# Nanobody interface with a Bacillaceae Mov34/MPN/PAD-1 family protein

Target, a Mov34/MPN/PAD-1 family protein from Bacillaceae: MRNNKLTLIQVAHDELLEHCRSELPYEACGIVSGVNNTVISVWKLKNEIKSEKRYFVSKETVQQIFSEISCKGEDVLGIYHSHPKTSPVPSKFDLMNHPYQQVKMIIVSLKRKEPVIKCYEIVNQKFLETTLIVN

Starting nanobody, numbered sequentially like the target: QVQLQESGGGLVQAGGSLRLSCAVSGITISDYIMYWYRQAPGKQRELVAIIYDDGDVYYADSAKGRFTISRDNTKNTVYLQMDNLKPEDTAVYYCNARAYGLDYWGQGTQVTVSS

Here is the predicted structure of the unmutated complex.
Amino acid sequence: MRNNKLTLIQVAHDELLEHCRSELPYEACGIVSGVNNTVISVWKLKNEIKSEKRYFVSKETVQQIFSEISCKGEDVLGIYHSHPKTSPVPSKFDLMNHPYQQVKMIIVSLKRKEPVIKCYEIVNQKFLETTLIVN
Amino acid sequence: QVQLQESGGGLVQAGGSLRLSCAVSGITISDYIMYWYRQAPGKQRELVAIIYDDGDVYYADSAKGRFTISRDNTKNTVYLQMDNLKPEDTAVYYCNARAYGLDYWGQGTQVTVSS
Repeated sequence: MRNNKLTLIQVAHDELLEHCRSELPYEACGIVSGVNNTVISVWKLKNEIKSEKRYFVSKETVQQIFSEISCKGEDVLGIYHSHPKTSPVPSKFDLMNHPYQQVKMIIVSLKRKEPVIKCYEIVNQKFLETTLIVN
Repeated sequence: QVQLQESGGGLVQAGGSLRLSCAVSGITISDYIMYWYRQAPGKQRELVAIIYDDGDVYYADSAKGRFTISRDNTKNTVYLQMDNLKPEDTAVYYCNARAYGLDYWGQGTQVTVSS
């Protein structure tokens, strides 16, 4: 099996979930950053539309956050969004909307009482689930 | 190679209507998420409307009930019907196409609404 994984420290995992819950019933979105495939920072974004099934963030906002991540000496590791009512499987829209193939897609499903977080690599308009570890 | 050309702007009295067009070449609009944005002098560019690849639509609060986004896939053209125009709608209006990390912009068309 490929050694293709993403690790979230517990604080980052908890912050990501709290953000996604706080935006219900709408989709939340944000960026995660860190070093050596370990997420240590969560960058919450305001979803610029009120939608339960889609998100939008301006190019200018994303570019500003990428600049801040670089100044912190971290790498952009993933872009996350939530699925308030659906499984953590990427939709066609999620694939179209994902801006960078080298950046993982993280989906937080709040469909069930216990949240489910999945991580994906996006290749050629398709997705491949990668291992997600919480430490 | 990819070109988005807006047209249909102009001067109109408050309460009037305009229909903007975005003629697209070099890509097929049904493969993209299509946007209308606007920018008034001295202000940040703001989202007006979205039409998704499946035909679903979204409107910013400032546009709801007055503006209608649509497309004609056979003409490869996106439209913005603007009704009951107000002086606050005065801006340059831009068409934008995005998908899979690609991002294309038109050069804009001026809309001026007189009181």

All structures and binding effects described here came from computation rather than experiment.

## CDR2 and CDR3

Step 1 introduced D53->M/R98->W into the nanobody, and the modelled interface deteriorated sharply. In CDR2, D53 had formed a salt bridge with target K92 and rested against target M96, while R98 in CDR3 had only grazed target F56 and V57. The variant could not be placed reliably on the target. Either the lost charge pair or the bulky tryptophan could have been responsible. The starting design remained the baseline.

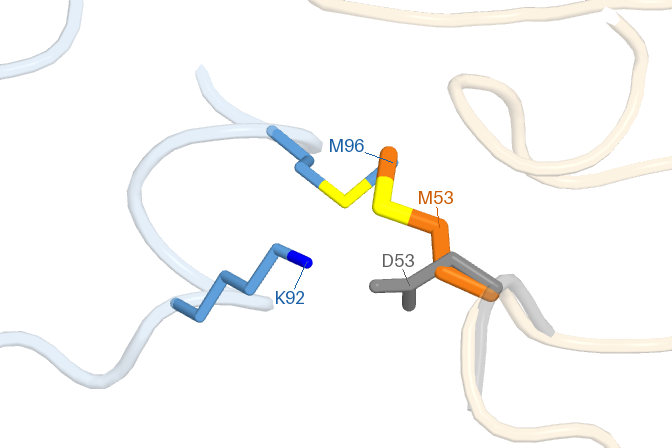
D53->M near target K92 and M96, with the variant laid onto the earlier pose, the old side chain gray, the new one orange and target residues blue. Only one of the repeated predictions is pictured each time, with dashes for its possible hydrogen bonds; a bond that most other predictions lack is treated as absent in the text.

In step 2, Y52->H in CDR2 was predicted to be strongly deleterious. The tyrosine had lain against target R54 and F93, whereas histidine gave no dependable binding geometry. Its smaller, more polar ring was probably a poorer partner for a phenyl ring and the long arginine side chain.

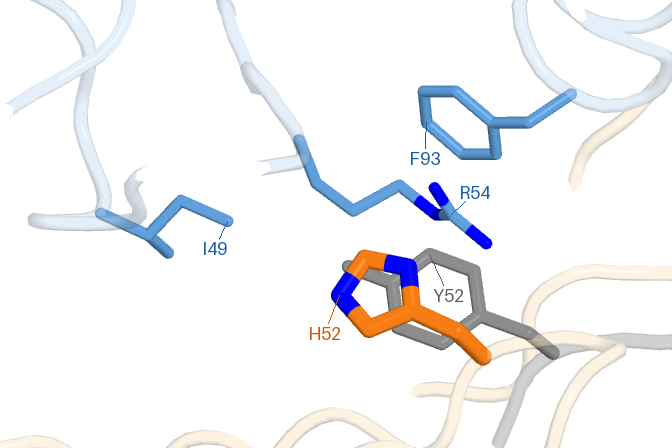
Y52->H beside target I49, R54 and F93.

Step 3, Y52->K/Y58->F, greatly underperformed the baseline in silico. These CDR2 tyrosines had covered target R54 and F93 (from position 52) and target I49 (from position 58), and without them the binding mode was uncertain. Lysine would have put a positive charge in place of a ring beside target R54, a plausible penalty, although its effect was not separated from the loss of the hydroxyl at 58.

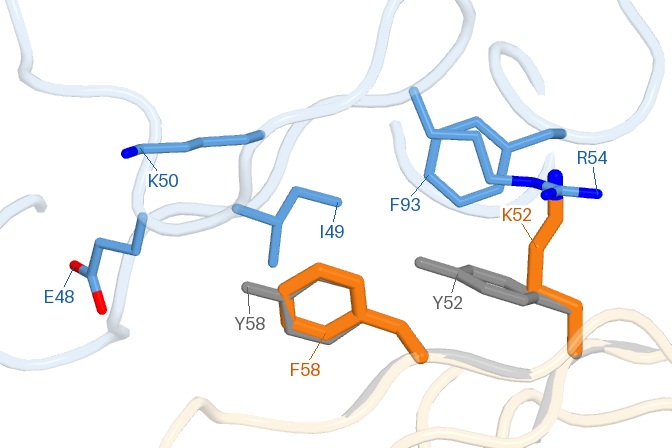
Y52->K/Y58->F laid onto the earlier pose, with target E48, I49, K50, R54 and F93.

With D54->N/Y100->W in step 4, the modelled interface deteriorated severely. Binder D54 had made a salt bridge with target R54. In CDR3, Y100 had nestled against target L95, M96 and Q125, with its backbone hydrogen-bonded to that of M96. No reliable complex emerged for the variant. Neutral asparagine could not preserve the salt bridge, and tryptophan may have been too large for the tyrosine's site, so either could have contributed.

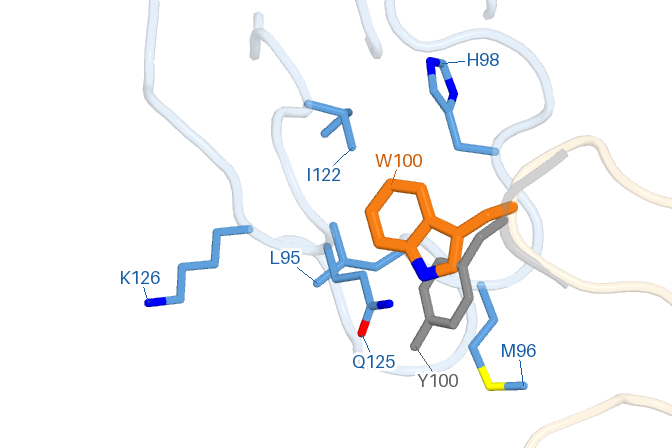
Y100->W superimposed on the earlier pose, among target residues including L95, M96, H98 and Q125.

## Aromatic side chains around target F93 and M96

Step 5 made the replacements Y32->F/Y52->F, which outperformed the starting design in silico and became the baseline. Like the tyrosines before them, F32 in CDR1 only brushed target M96, and F52 sat against target R54 and F93. Elsewhere, binder Y58 gained a hydrogen bond to the backbone of target E48, and framework residue Y37 lost its contact with target F56. Removing a hydroxyl may have suited the closely packed position 52, but this step alone could not divide the credit.

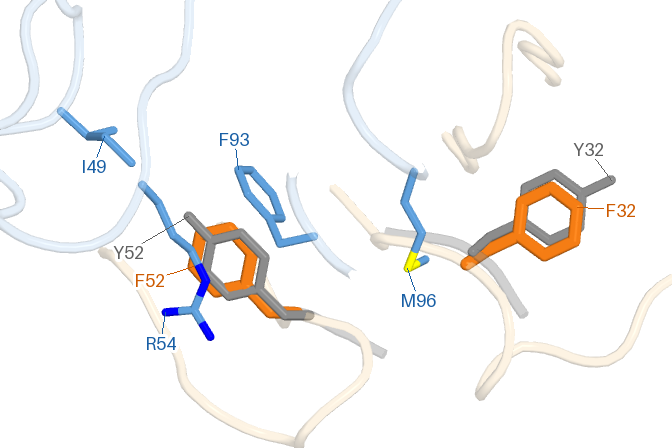
Y32->F/Y52->F with target I49, R54, F93 and M96.

Y100->I, in step 6, was predicted to be highly deleterious. The tyrosine's contacts with target L95, M96 and Q125 gave way to an unresolved binding mode. Isoleucine kept the position hydrophobic, but its short, branched side chain presumably could not cover the same surface as a flat ring.

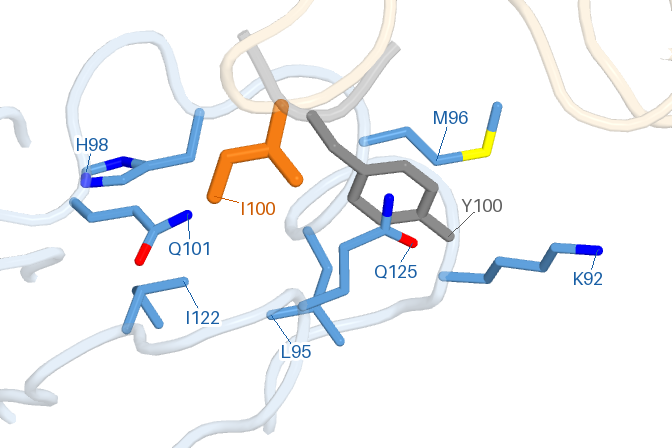
Y100->I amid target residues including L95, M96, I122 and Q125.

## The CDR1 edge and binder positions 58 and 100

In step 7, D31->W underperformed in silico. Aspartate and tryptophan alike made only marginal contact with target M96 from this CDR1 position. The larger side chain added no packing, and the contacts did not explain the decline.

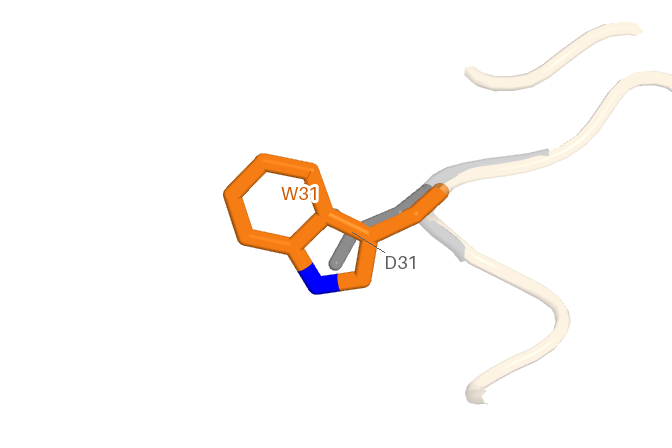
D31->W, with no target residue near enough to be drawn.

Step 8 tested Y58->R, and the modelled interface deteriorated markedly. Tyrosine had leaned on target I49 and hydrogen-bonded to the backbone of target E48. Arginine kept neither interaction, merely skimming target I49 and S51. A flexible, charged chain seemed a poor substitute for a ring against this hydrophobic part of a target loop.

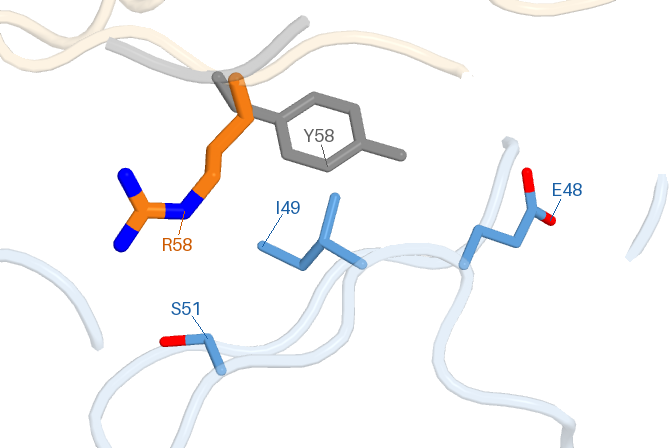
Y58->R next to target E48, I49 and S51.

The replacement in step 9, Y100->L, underperformed by a wide margin in silico. Where tyrosine had engaged target L95, M96 and Q125, leucine left the nanobody without a trustworthy placement. Taken with the isoleucine result, this suggested that an aliphatic side chain was insufficient here wherever it branched.

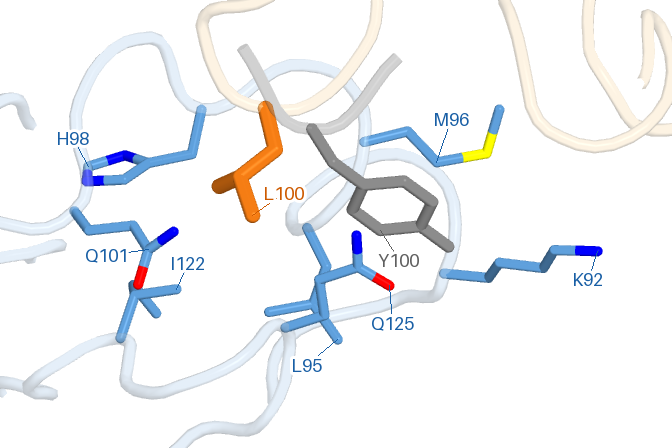
Y100->L with surrounding target residues including L95, M96, H98 and Q125.

Step 10, D31->P, was predicted to be severely deleterious. Aspartate had scarcely reached target M96, yet with proline no convincing complex was found. So faint a contact could not account for the loss. Proline may instead have distorted CDR1 by restricting its backbone.

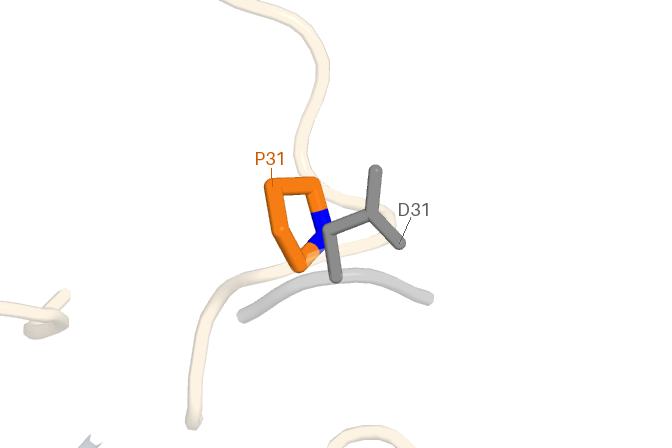
D31->P, with no target residue within drawing distance.

With Y58->W in step 11, the modelled interface improved, and the replacement joined F32 and F52 in the baseline. Tryptophan retained the packing against target I49 and hydrogen-bonded to that residue's backbone, whereas tyrosine had bonded to the backbone of target E48. The indole probably helped by offering a broader nonpolar face while still carrying a hydrogen-bond donor.

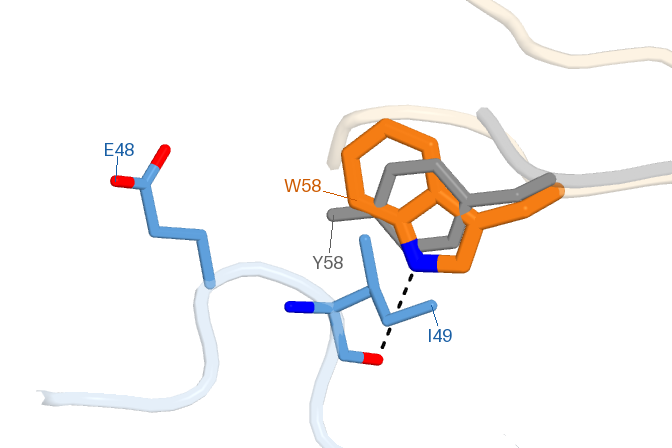
Y58->W alongside target E48 and I49.

## CDR1 and CDR2 over target F56, F93 and M96

Step 12 restored tyrosine with F52->Y, which substantially underperformed the new baseline in silico. Both rings contacted target R54 and F93, but the nanobody shifted on the target, and binder W58 lost its hydrogen bond to the backbone of target I49. Because only a hydroxyl had been added, this step isolated a preference for phenylalanine in this background. Accommodating the polar group may have forced the shift.

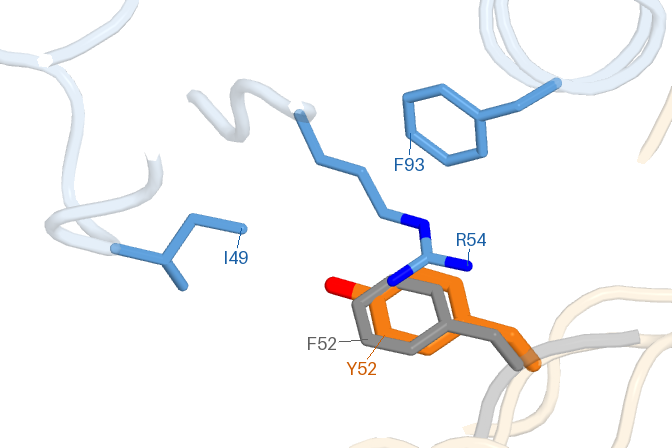
F52->Y near target I49, R54 and F93.

In step 13, F32->W was predicted to be deleterious. Neither ring did more than graze target M96, so the contacts offered no clear reason. As at binder position 31, extra bulk did not extend the interface.

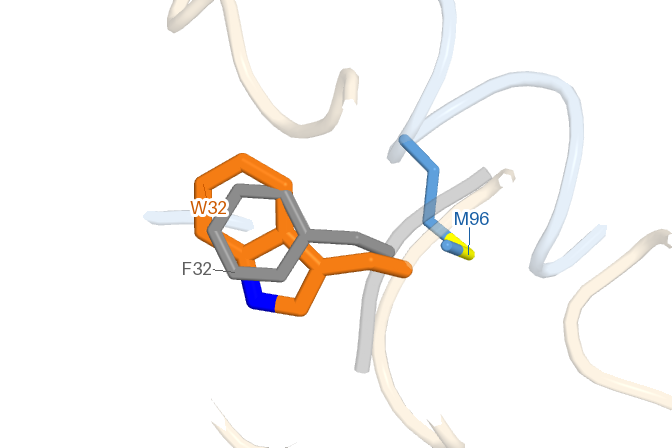
F32->W and target M96.

Step 14 combined I33->V/F52->Y, and the modelled interface deteriorated greatly. In CDR1, I33 had spanned target F93 and M96, while the shorter valine reached only F93. Position 52 stayed against target R54 and F93. Since F52->Y had been very costly by itself, any further cost of shortening I33 remained unknown.

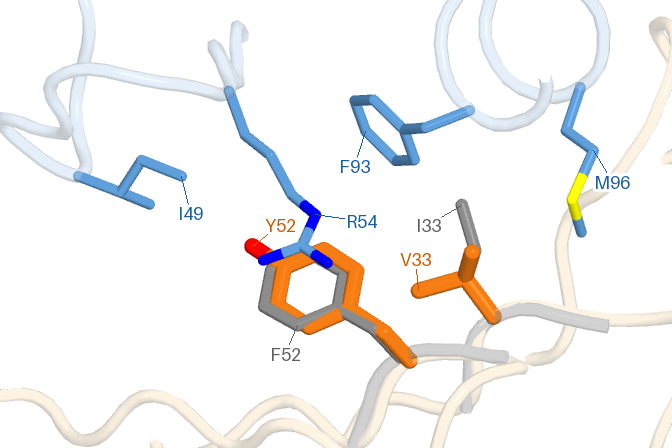
I33->V/F52->Y with target I49, R54, F93 and M96.

Y35->V/D53->E, in step 15, was predicted to be beneficial and was carried into the baseline. Valine in CDR1 preserved the tyrosine's contact with target F56. Glutamate in CDR2 still lay against target M96 but lacked the aspartate's salt bridge to target K92.

Other binder residues gained contacts: I33 with target N97, I50 with target F56, and R98 through a hydrogen bond to the backbone of target V57. Meanwhile, binder W58 lost its hydrogen bond to target I49, and binder D103 its salt bridge with target K59. A smaller residue at 35 may have let its neighbours settle closer around target F56, although neither replacement was tested alone.

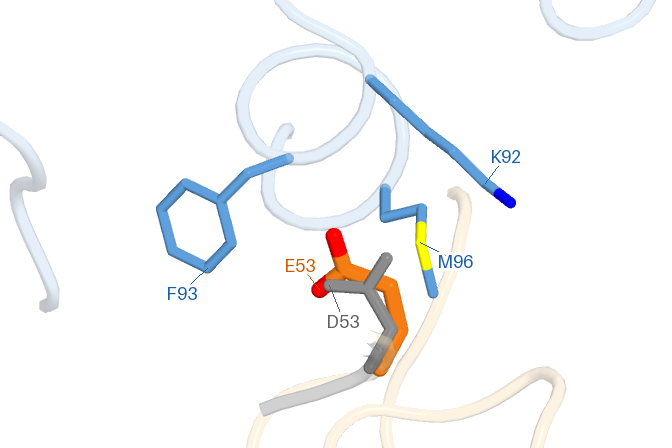
D53->E beside target K92, F93 and M96.

## CDR1 and CDR3 beside target M96 and Q125

Step 16 introduced F32->D/Y100->Q, which heavily underperformed the baseline in silico. Position 32 remained at the fringe of target M96. Q100 only brushed target Q125, giving up the tyrosine's packing and its backbone hydrogen bond with target M96. The adjacent binder G101 also lost its hydrogen bonds to target K59 and H98. New salt bridges, from binder D31 to target K92 and binder E53 to target R54, did not compensate. The contacts pointed to a loosened CDR3, though a contribution from D32 could not be excluded.

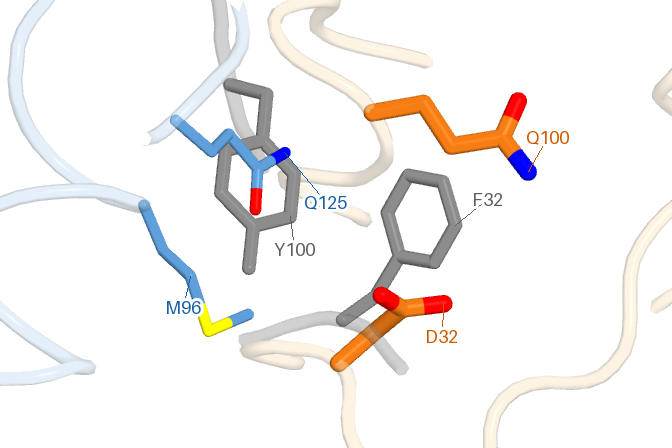
F32->D/Y100->Q near target M96 and Q125, with the old binder laid onto the new pose.

## The whole interface

The best design was the baseline from step 15, carrying Y32->F/Y35->V/Y52->F/D53->E/Y58->W. It far outperformed the starting nanobody in silico, and its interface was predicted with confidence.

Final sequence: QVQLQESGGGLVQAGGSLRLSCAVSGITISDFIMVWYRQAPGKQRELVAIIFEDGDVWYADSAKGRFTISRDNTKNTVYLQMDNLKPEDTAVYYCNARAYGLDYWGQGTQVTVSS

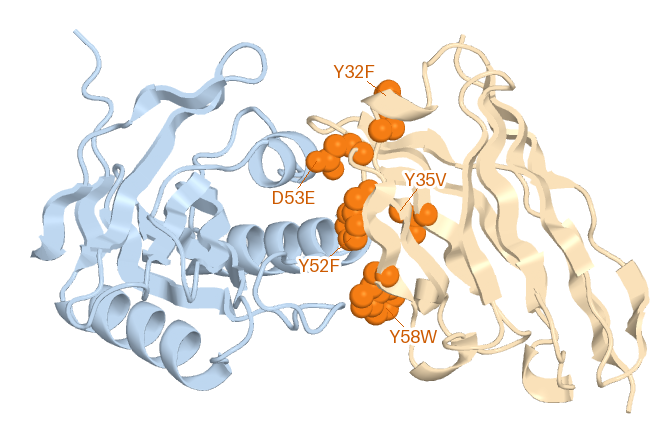
The whole final complex, with the target pale blue, the binder pale orange and side chains that differ from the start as orange spheres.

The predictions favored a particular aromatic side chain at each of binder positions 52, 58 and 100. These were phenylalanine against target R54 and F93, tryptophan against target I49, and tyrosine against target L95, M96 and Q125, respectively. Aliphatic binder residues filled in around them, with I33 on target F93, M96 and N97, and V35, L47 and I50 around target F56.

Polar contacts completed the favored model, although their individual contributions were not isolated. Acidic D54 and D56 on the binder paired with target R54. In CDR3, R98 lay on target F56 and hydrogen-bonded to target V57 and N97, while the backbones of Y100 and G101 bonded to those of target M96 and H98.

The predictions disfavored a more polar ring at binder position 52, arginine at 58, aliphatic replacements for Y100, proline at 31, and tryptophan at the peripheral positions 31 and 32. Overall, they favored preserving close packing and the CDR3 backbone hydrogen bonds over accumulating salt bridges.